Shaping a minibinder against a DUF317 protein

The starting design is an 81-residue minibinder of four helices, and it rests mainly its first and fourth against the target, a DUF317 domain-containing protein from Microbacterium. Every structure and binding outcome here is computed, not measured.

The target, possibly one domain of the full protein: MDDVSARPQSPQKISATHGGLIHEVRISWWQTDDWQWVVVVNSPELGAVERQANDAFEALCLLREDLDPRGWRLGVAGARADVWPSGMARDQGGGLSAYRLGAAGPQDLVFTFSPVDPTTVASVAEQRTAADRFFSKFGGGGR

The starting binder: DIEALERVIYMALFDPDMTYEEFIRRVRRILERRLRERGMSKEEAEREIERLFRRLRRRSRSYDSILLELWRMVQRELRRQ

This is the structural model for those sequences.
């Protein structure tokens, strides 16, 4: 009945980099009736790119895996190297929140699609590598 | 002990299979044990834990917000030891 009322927010304008220039693009995300998440980015320069996954963070990563080799970087918080969602955030939170990770562990929560300066984001590969480093050396402050 | 709580939070951050329910269950068990070691009855400990979680839930609608607050509490406690 209220599929529209239960879905995440409408399209949002963000900045993206390509070829050393800043572009304005639209990003949208929503959950389907079968609990999949769709992320779409479009602009005159980029066209439209759409990906679907079990959570919005993963769908964003799949979309970025297409965009990264084409030289596009999307200015969203979920694309930063120091941001990574917990399994709980993916499984039950739809991947809409993620942790900003510092040297002493999680510092903040950020909304995956919050606009950020696109010059501060990383590729998916860089982000996964950074997350792996946190996991491998994040041995607990208590020793 | 407080290090056990730190470990559960670590696991919840990086284990893709950790659910909110399992996370909360482990946290509650550790908190109860700690409170009981300090002299509380089981019933007193359960009431204190429920009070804590009610406060955390009022302050936050996200399970990850609750995790972050618990992490901050753990880090403060570790610095005091």
């Amino acid at each position: 009945m209220d599929d529209v009322s239960a879905r995440p927010q409408s399209p949002q304008k963000i900045s993206a980099t390509h070829g050393g220039l800043i572009h304005e693009v639209r990003i949208s995300w929503w959950q389907t009736d079968d609990w999949q998440w769709v992320v779409v980015v479009n602009s005159p320069e980029l066209g439209a790119v759409e990906r679907q996954a079990n959570d919005a963070f993963e769908a964003l990563c799949l979309l970025r895996e297409d965009l990264d080799p084409r030289g596009w970087r999307l200015g969203v918080a979920g694309a930063r190297a120091d941001v990574w969602p917990s399994g709980m955030a993916r499984d039950q939170g739809g991947g809409l929140s993620a942790y900003r990770l510092g040297a002493a562990g999680p510092q903040d929560l950020v909304f995956t699609f919050s606009p950020v300066d696109p010059t501060t984001v990383a590729s998916v590969a860089e982000q996964r590598t950074a997350a792996d480093r946190f996991f491998s050396k994040f041995g607990g402050g208590g020793r | 002990d407080i290090e056990a709580l730190e470990r559960v939070i670590y696991m919840a951050l990086f284990d893709p299979d950790m659910t909110y329910e399992e996370f909360i269950r482990r946290v509650r068990r550790i908190l109860e044990r700690r409170l009981r070691e300090r002299g509380m009855s089981k019933e007193e400990a359960e009431r204190e834990i429920e009070r804590l979680f009610r406060r955390l839930r009022r302050r936050s609608r996200s399970y990850d917000s609750i995790l972050l607050e618990l992490w901050r509490m753990v880090q403060r406690e570790l610095r005091r030891q």

From the binder's first helix, Tyr10, Leu13 and Phe14 cover a largely hydrophobic patch that includes the target's Tyr99, Pro106, Phe134, Phe135 and Phe138. Tyr20 and Phe23, on the second helix, meet the target's Met88. On the fourth, Asp64 hydrogen-bonds to the target's Ser86 and Tyr99, Leu67 leans on that same tyrosine, and Leu68, Trp71 and Arg72 follow the target from Gly105 to Asp108. Each step changes the incumbent, meaning the best binder so far, and is compared with it.

Could Glu3 to Asp, Met18 to Phe, Ser65 to Ile and Leu67 to Glu boost the binder's affinity? No, they likely reduce it, and the variant has no reliable modelled position on the target. Leu67 lies against the target's Tyr99, while the other three make little or no contact. Burying a charge at 67 is a plausible cost, though the changes cannot be separated.

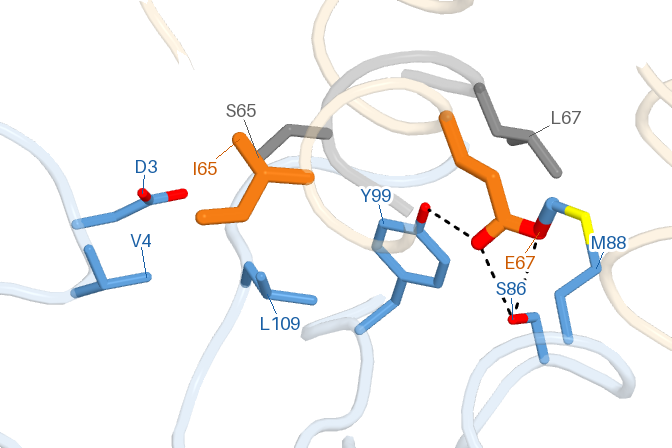
Leu67 to Glu and Ser65 to Ile near the target's Tyr99 and Leu109, with old side chains gray, new ones orange and target residues blue. Each close-up shows one of several predicted models, with close polar atoms joined by dashes; the text counts only contacts that most of the models share.

Does a variant with Leu13 to Met, Phe14 to Ile, Ser62 to Ala and Leu67 to Tyr still hold on as well? No, it is predicted to hold less well, and its placement is uncertain. Three hydrophobic contacts are reshaped at once, including both leucines against the target's Tyr99, so the fit may suffer.

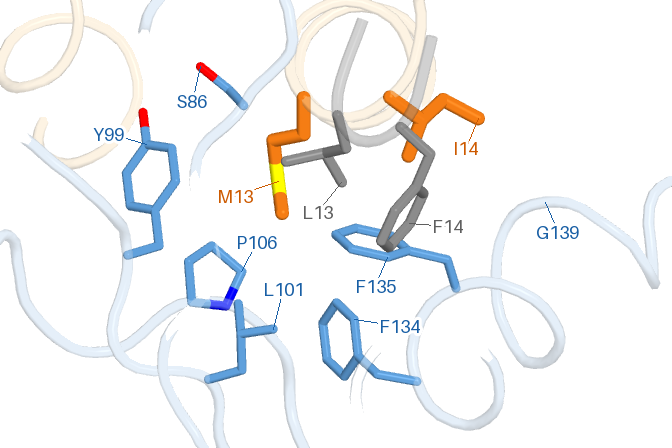
Leu13 to Met and Phe14 to Ile by the target's Tyr99, Pro106 and Phe135.

Would Leu68 to Asp and Arg72 to His compromise the binder's hold? Yes, they likely would, and no convincing complex emerges. Leu68 covers the target's Pro106 through Asp108, and Arg72 forms a salt bridge with that aspartate. Adding an acid there while removing a positive charge could turn attraction into repulsion.

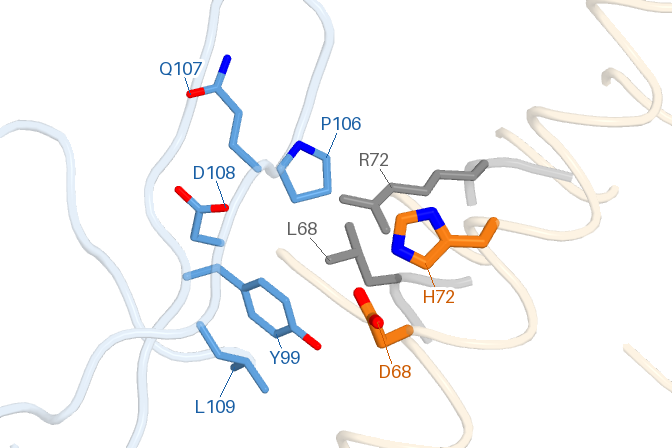
Leu68 to Asp and Arg72 to His beside the target's Pro106, Gln107 and Asp108.

How would binding shift with Phe14 to Arg and Arg59 to Lys? It would probably strengthen, and both changes are kept. Phe14 touches the target's Leu101, Phe134 and Phe135, whereas Arg14 retains only Phe135, which the binder's Leu13 now reaches too. Position 59 makes no lasting contact either way. The first helix may settle better, but the contacts do not clearly explain the gain.

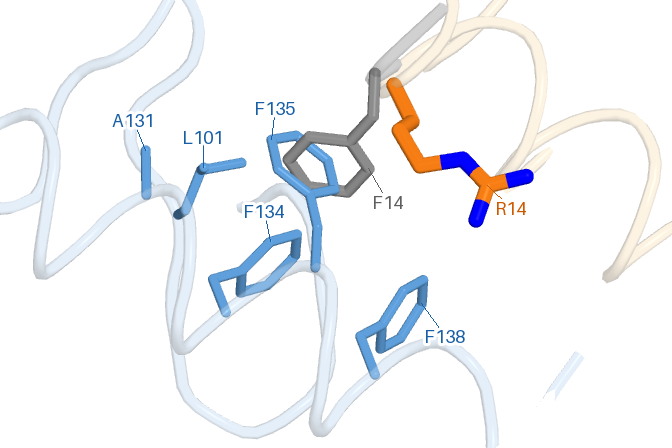
Phe14 to Arg near the target's Leu101, Phe134 and Phe135.

Could Leu13 to Met and Asp64 to Tyr boost affinity? No, they likely lower it, leaving the binding arrangement in doubt. Asp64 hydrogen-bonds to the target's Ser86 and Tyr99, with a backbone bond to the latter as well. A bulky, neutral tyrosine is unlikely to reproduce that network, though Met13 may share the blame.

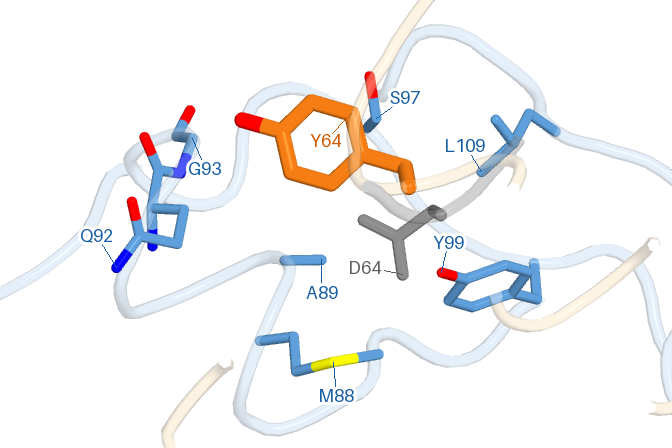
Asp64 to Tyr among the target's Ala89, Tyr99 and Leu109.

Does the binder hold on as well with Leu67 to Val and Glu69 to Gln? No, its predicted hold is weaker. In the incumbent, Leu67 spans the target's Met88 and Tyr99. The shorter valine reaches only Tyr99, and the binder's Phe23 also loses Met88. Since position 69 stays off the interface, uncovering that methionine is the likelier cause.

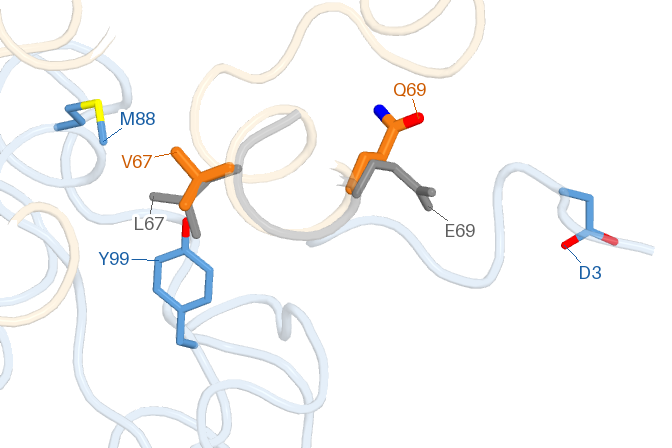
Leu67 to Val and Glu69 to Gln, with the target's Met88 and Tyr99.

Would Asp15 to Glu, Ser65 to Arg and Leu68 to Val compromise the hold? Yes, likely severely, with no dependable placement. Asp15 and Ser65 only graze the target, but Leu68 sits along its Pro106 to Asp108 stretch. Valine may fall short there, and a long arginine at 65 may crowd the target's Leu109.

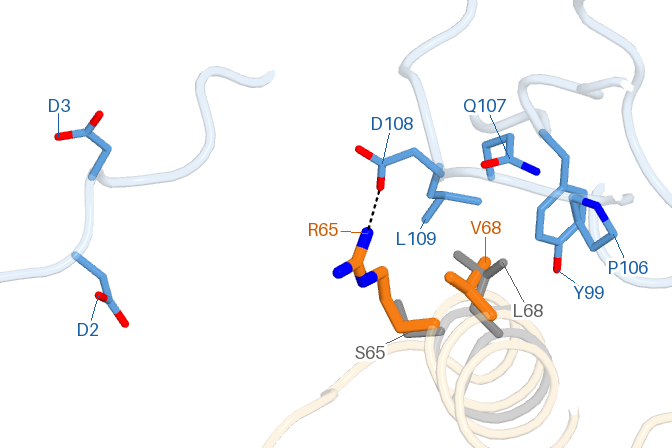
Leu68 to Val and Ser65 to Arg near the target's Pro106, Asp108 and Leu109.

How would binding shift if the binder took on Ala12 to Pro and Leu68 to Ser? It would likely weaken greatly, and the modelled complex is unreliable. Serine gives up the greasy surface that Leu68 offers the target's Pro106. Proline, which cannot donate a backbone hydrogen bond, may also distort the first helix right beside the binder's Leu13.

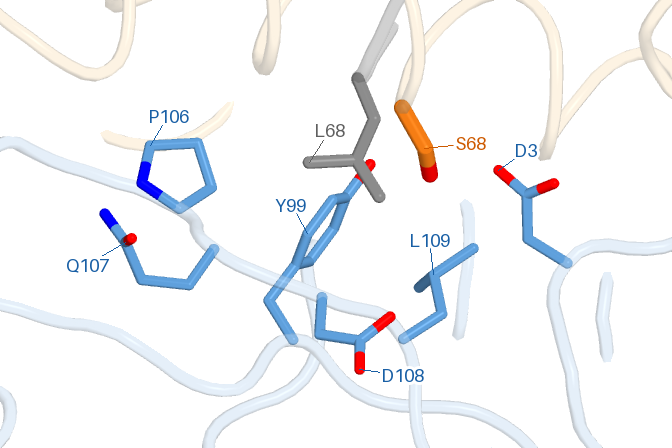
Leu68 to Ser, overlaid on the incumbent's pose, by the target's Pro106, Gln107 and Asp108.

Could Leu13 to Phe, Pro16 to Glu, Leu67 to Val and Leu68 to Phe boost affinity? No, they likely cut it sharply, and the variant finds no clear seat. Leu13 and Leu68 both touch the target's Pro106, where rigid rings may not fit. Val67 has also already featured in a weaker prediction.

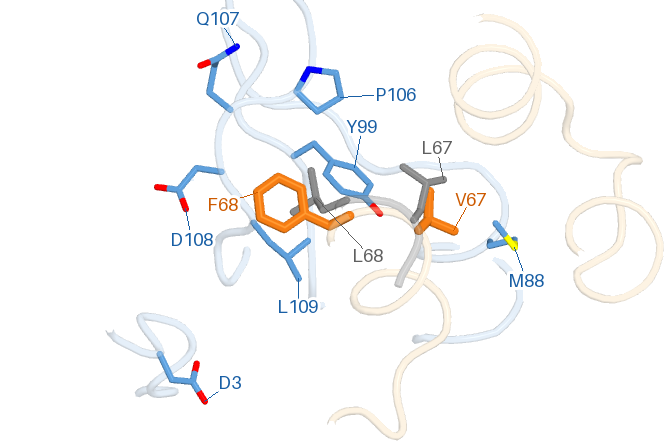
Leu68 to Phe and Leu67 to Val near the target's Met88, Tyr99 and Pro106.

Does the variant with Tyr10 to Phe and Ala12 to Leu hold on as before? No, it is expected to hold far less well, with no trustworthy position. Phenylalanine lacks the hydroxyl with which the incumbent's Tyr10 bonds to the backbone of the target's Phe135. Alternatively, leucine may be too big where Ala12 skims the target's Ser86 to Met88.

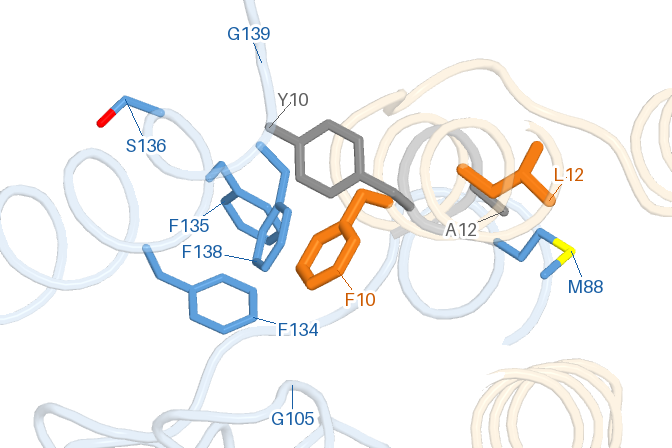
Tyr10 to Phe and Ala12 to Leu, with the target's Met88, Phe135 and Phe138.

Would Leu13 to Met and Pro16 to Ala compromise the hold? Yes, probably. Met13 keeps the target's Pro106 and Phe135 and adds Phe134 and a backbone hydrogen bond with Gly87, but gives up Tyr99. The binder's Asp64 also loses its bond to the target's Ser86, while position 16 remains peripheral. The new contacts apparently do not repay those lost.

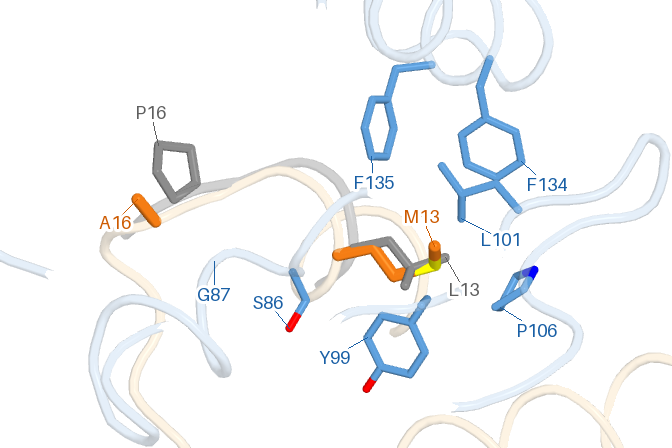
Leu13 to Met and Pro16 to Ala near the target's Gly87, Tyr99 and Phe134.

How would binding shift with Phe23 to Tyr and Ser60 to Asp? It would likely fall steeply, and where the variant sits becomes unclear. Phe23 rests on the target's Met88, and Ser60 is in a loop without a stable contact. An added hydroxyl may be hard to bury at 23, although the new charge could also disturb the binder's loop.

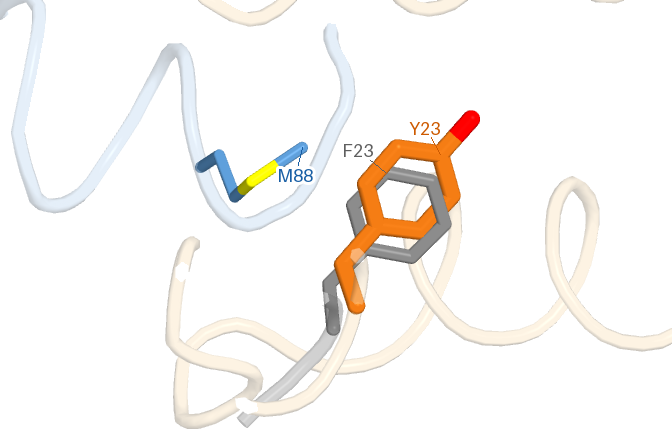
Phe23 to Tyr beside the target's Met88.

Could Phe23 to Met and Arg61 to Lys boost affinity? No, they likely reduce it. Met23 meets the target's Met88 as the ring does, and neither residue at 61 engages the target, so the contacts leave this result unexplained.

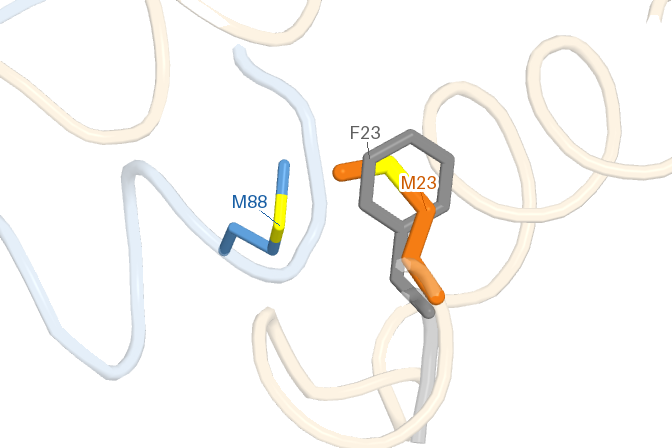
Phe23 to Met beside the target's Met88.

Does the binder still hold on with Tyr10 to Val, Leu13 to Ile, Ser65 to Ala and Leu67 to Ile? Yes, it is predicted to hold even better, and this becomes the incumbent. Val10 keeps only the target's Phe138, so the tyrosine's hydrogen bond appears dispensable. Ile13 preserves contact with the target's Tyr99, Pro106 and Phe135, and Ala65 still brushes Leu109. Ile67 keeps the target's Met88 and drops Tyr99, the reverse of valine earlier. A closer match of shapes may be responsible, but no single change can take the credit.

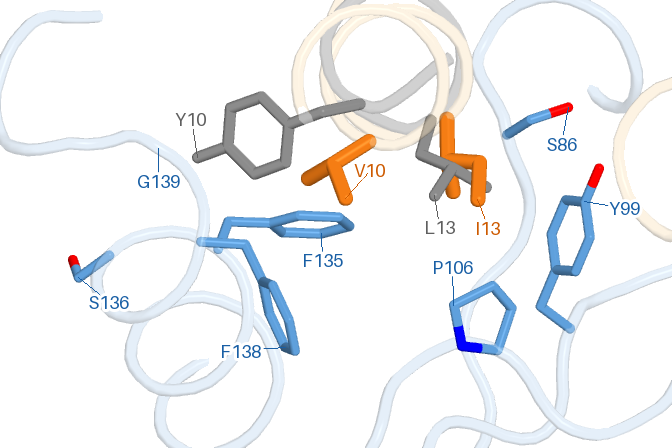
Leu13 to Ile and Tyr10 to Val by the target's Tyr99, Pro106, Phe135 and Phe138.

Would Ile13 to Tyr, Ala65 to Met and Leu68 to Ala compromise the hold? Yes, likely by a wide margin, with no credible docking. Tyrosine may overfill Ile13's space, and methionine adds bulk near the target's Leu109. Alanine can hardly replace Leu68, which in the incumbent touches the target's Tyr99, Pro106, Asp108 and Leu109.

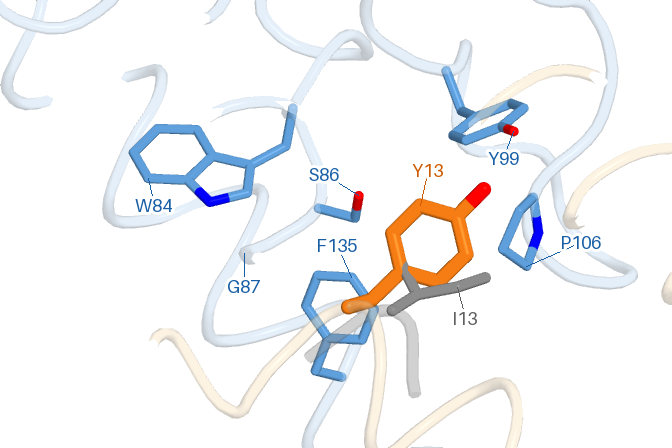
Ile13 to Tyr among the target's Tyr99, Pro106 and Phe135.

How would binding shift with Leu5 to Ile and Arg14 to Ala? It would probably strengthen, and both carry forward. Ala14 still touches the target's Phe135 but no longer meets its Arg143, perhaps easing repulsion between positive charges. Position 5 stays off the interface, though it could matter within the binder. The gain comes despite the binder's Trp71 losing the target's Phe138.

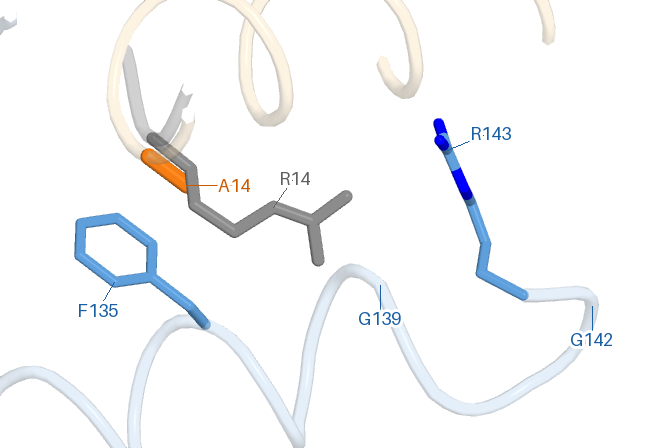
Arg14 to Ala near the target's Phe135 and Arg143.

Could Val8 to Phe and Ala14 to Arg boost affinity? No, binding likely stays level, and the incumbent stands. Position 8 makes no firm contact, and arginine touches the target's Phe135, this time without Arg143, suggesting that its cost depends on context. Other contacts trade off: the binder's Ile13, for example, gains the target's Ser86 and Gly87 but loses Pro106.

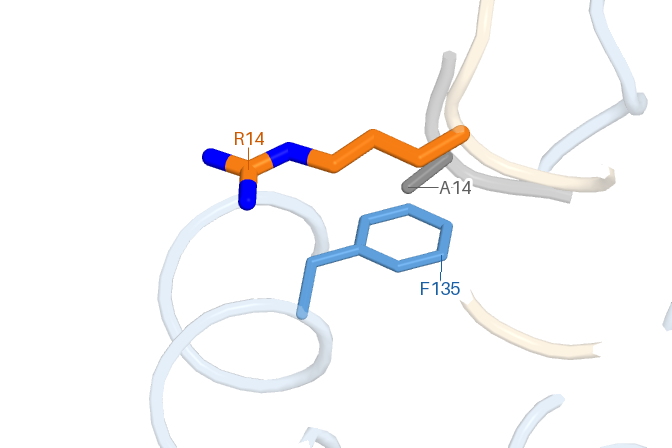
Ala14 to Arg beside the target's Phe135.

Does the variant with Arg7 to Asn and Gln75 to Met hold on as well? No, it probably holds less well. Neither original residue has a settled contact, and Asn7 merely grazes the target's Phe138. The binder's Tyr63 moves from the target's Gln92 to Met88, but these small differences offer no clear explanation.

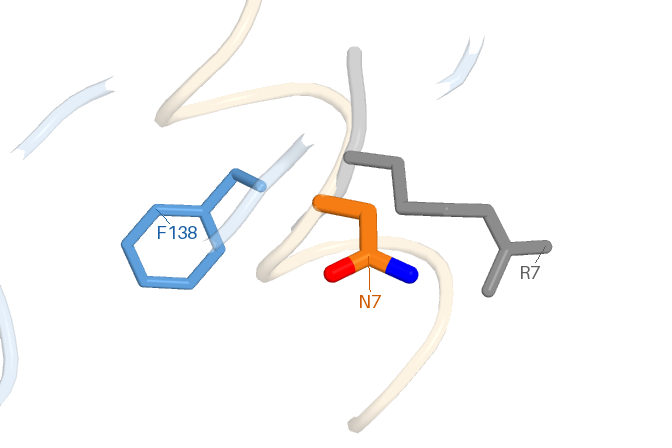
Arg7 to Asn near the target's Phe138.

Would Ile2 to Leu, Tyr20 to Phe and Met73 to Glu compromise the hold? Unlikely; it would probably tighten, and all three are kept. Phe20 stays on the target's Met88, and the binder's Tyr63 now joins it while retaining the target's Gln92. Positions 2 and 73 remain outside the interface. Better burial of the methionine is a reasonable guess, though no change is isolated.

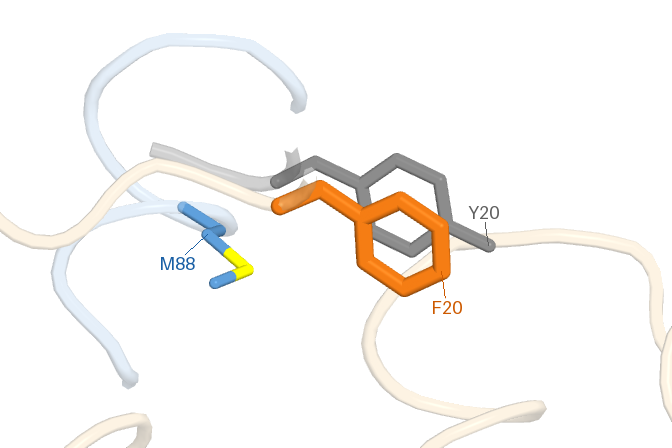
Tyr20 to Phe beside the target's Met88.

That variant is the best overall, with a confidently modelled interface and far better predicted binding than the start. It differs from the start in having Leu2, Ile5, Val10, Ile13, Ala14, Phe20, Lys59, Ala65, Ile67 and Glu73.

The final binder: DLEAIERVIVMAIADPDMTFEEFIRRVRRILERRLRERGMSKEEAEREIERLFRRLRRKSRSYDAIILELWREVQRELRRQ

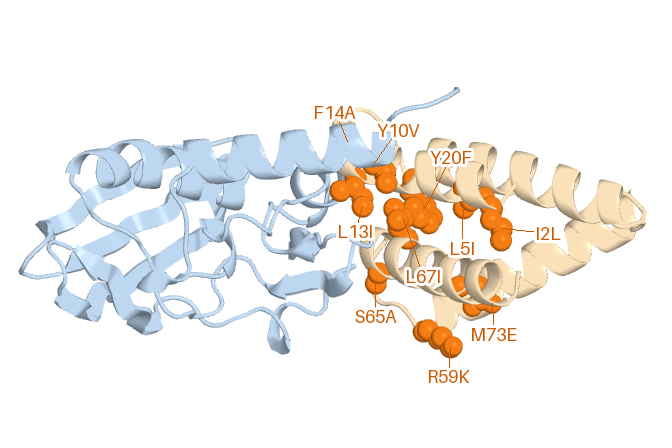
The final complex, with the target pale blue, the binder pale orange and side chains that differ from the start as orange spheres.

What does this target want? Because changes come in groups, each preference is an inference, but the predictions favor compact hydrophobic residues on the binder's first helix: Val10 against the target's Phe138, and Ile13 among its Tyr99, Pro106 and Phe135. Binder position 14 accepts alanine or arginine. They also favor a hydrophobic cover for the target's Met88, supplied by Phe20, Tyr63 and Ile67. On the binder's fourth helix, they favor keeping Asp64 for its hydrogen bonds to the target's Ser86 and Tyr99, Leu68 and Trp71 against its Pro106, and Arg72 bonded to the backbone of its Gln107.

The predictions argue most consistently against replacing the binder's Leu68, since every variant that does so loses a reliable placement. They also disfavor designs with methionine or a ring at 13, proline or leucine at 12, a substitute for Phe23, tyrosine at 64, a bulky residue at 65, or glutamate, tyrosine or valine at 67. Overall, they favor closely fitting hydrophobic side chains around a small polar anchor.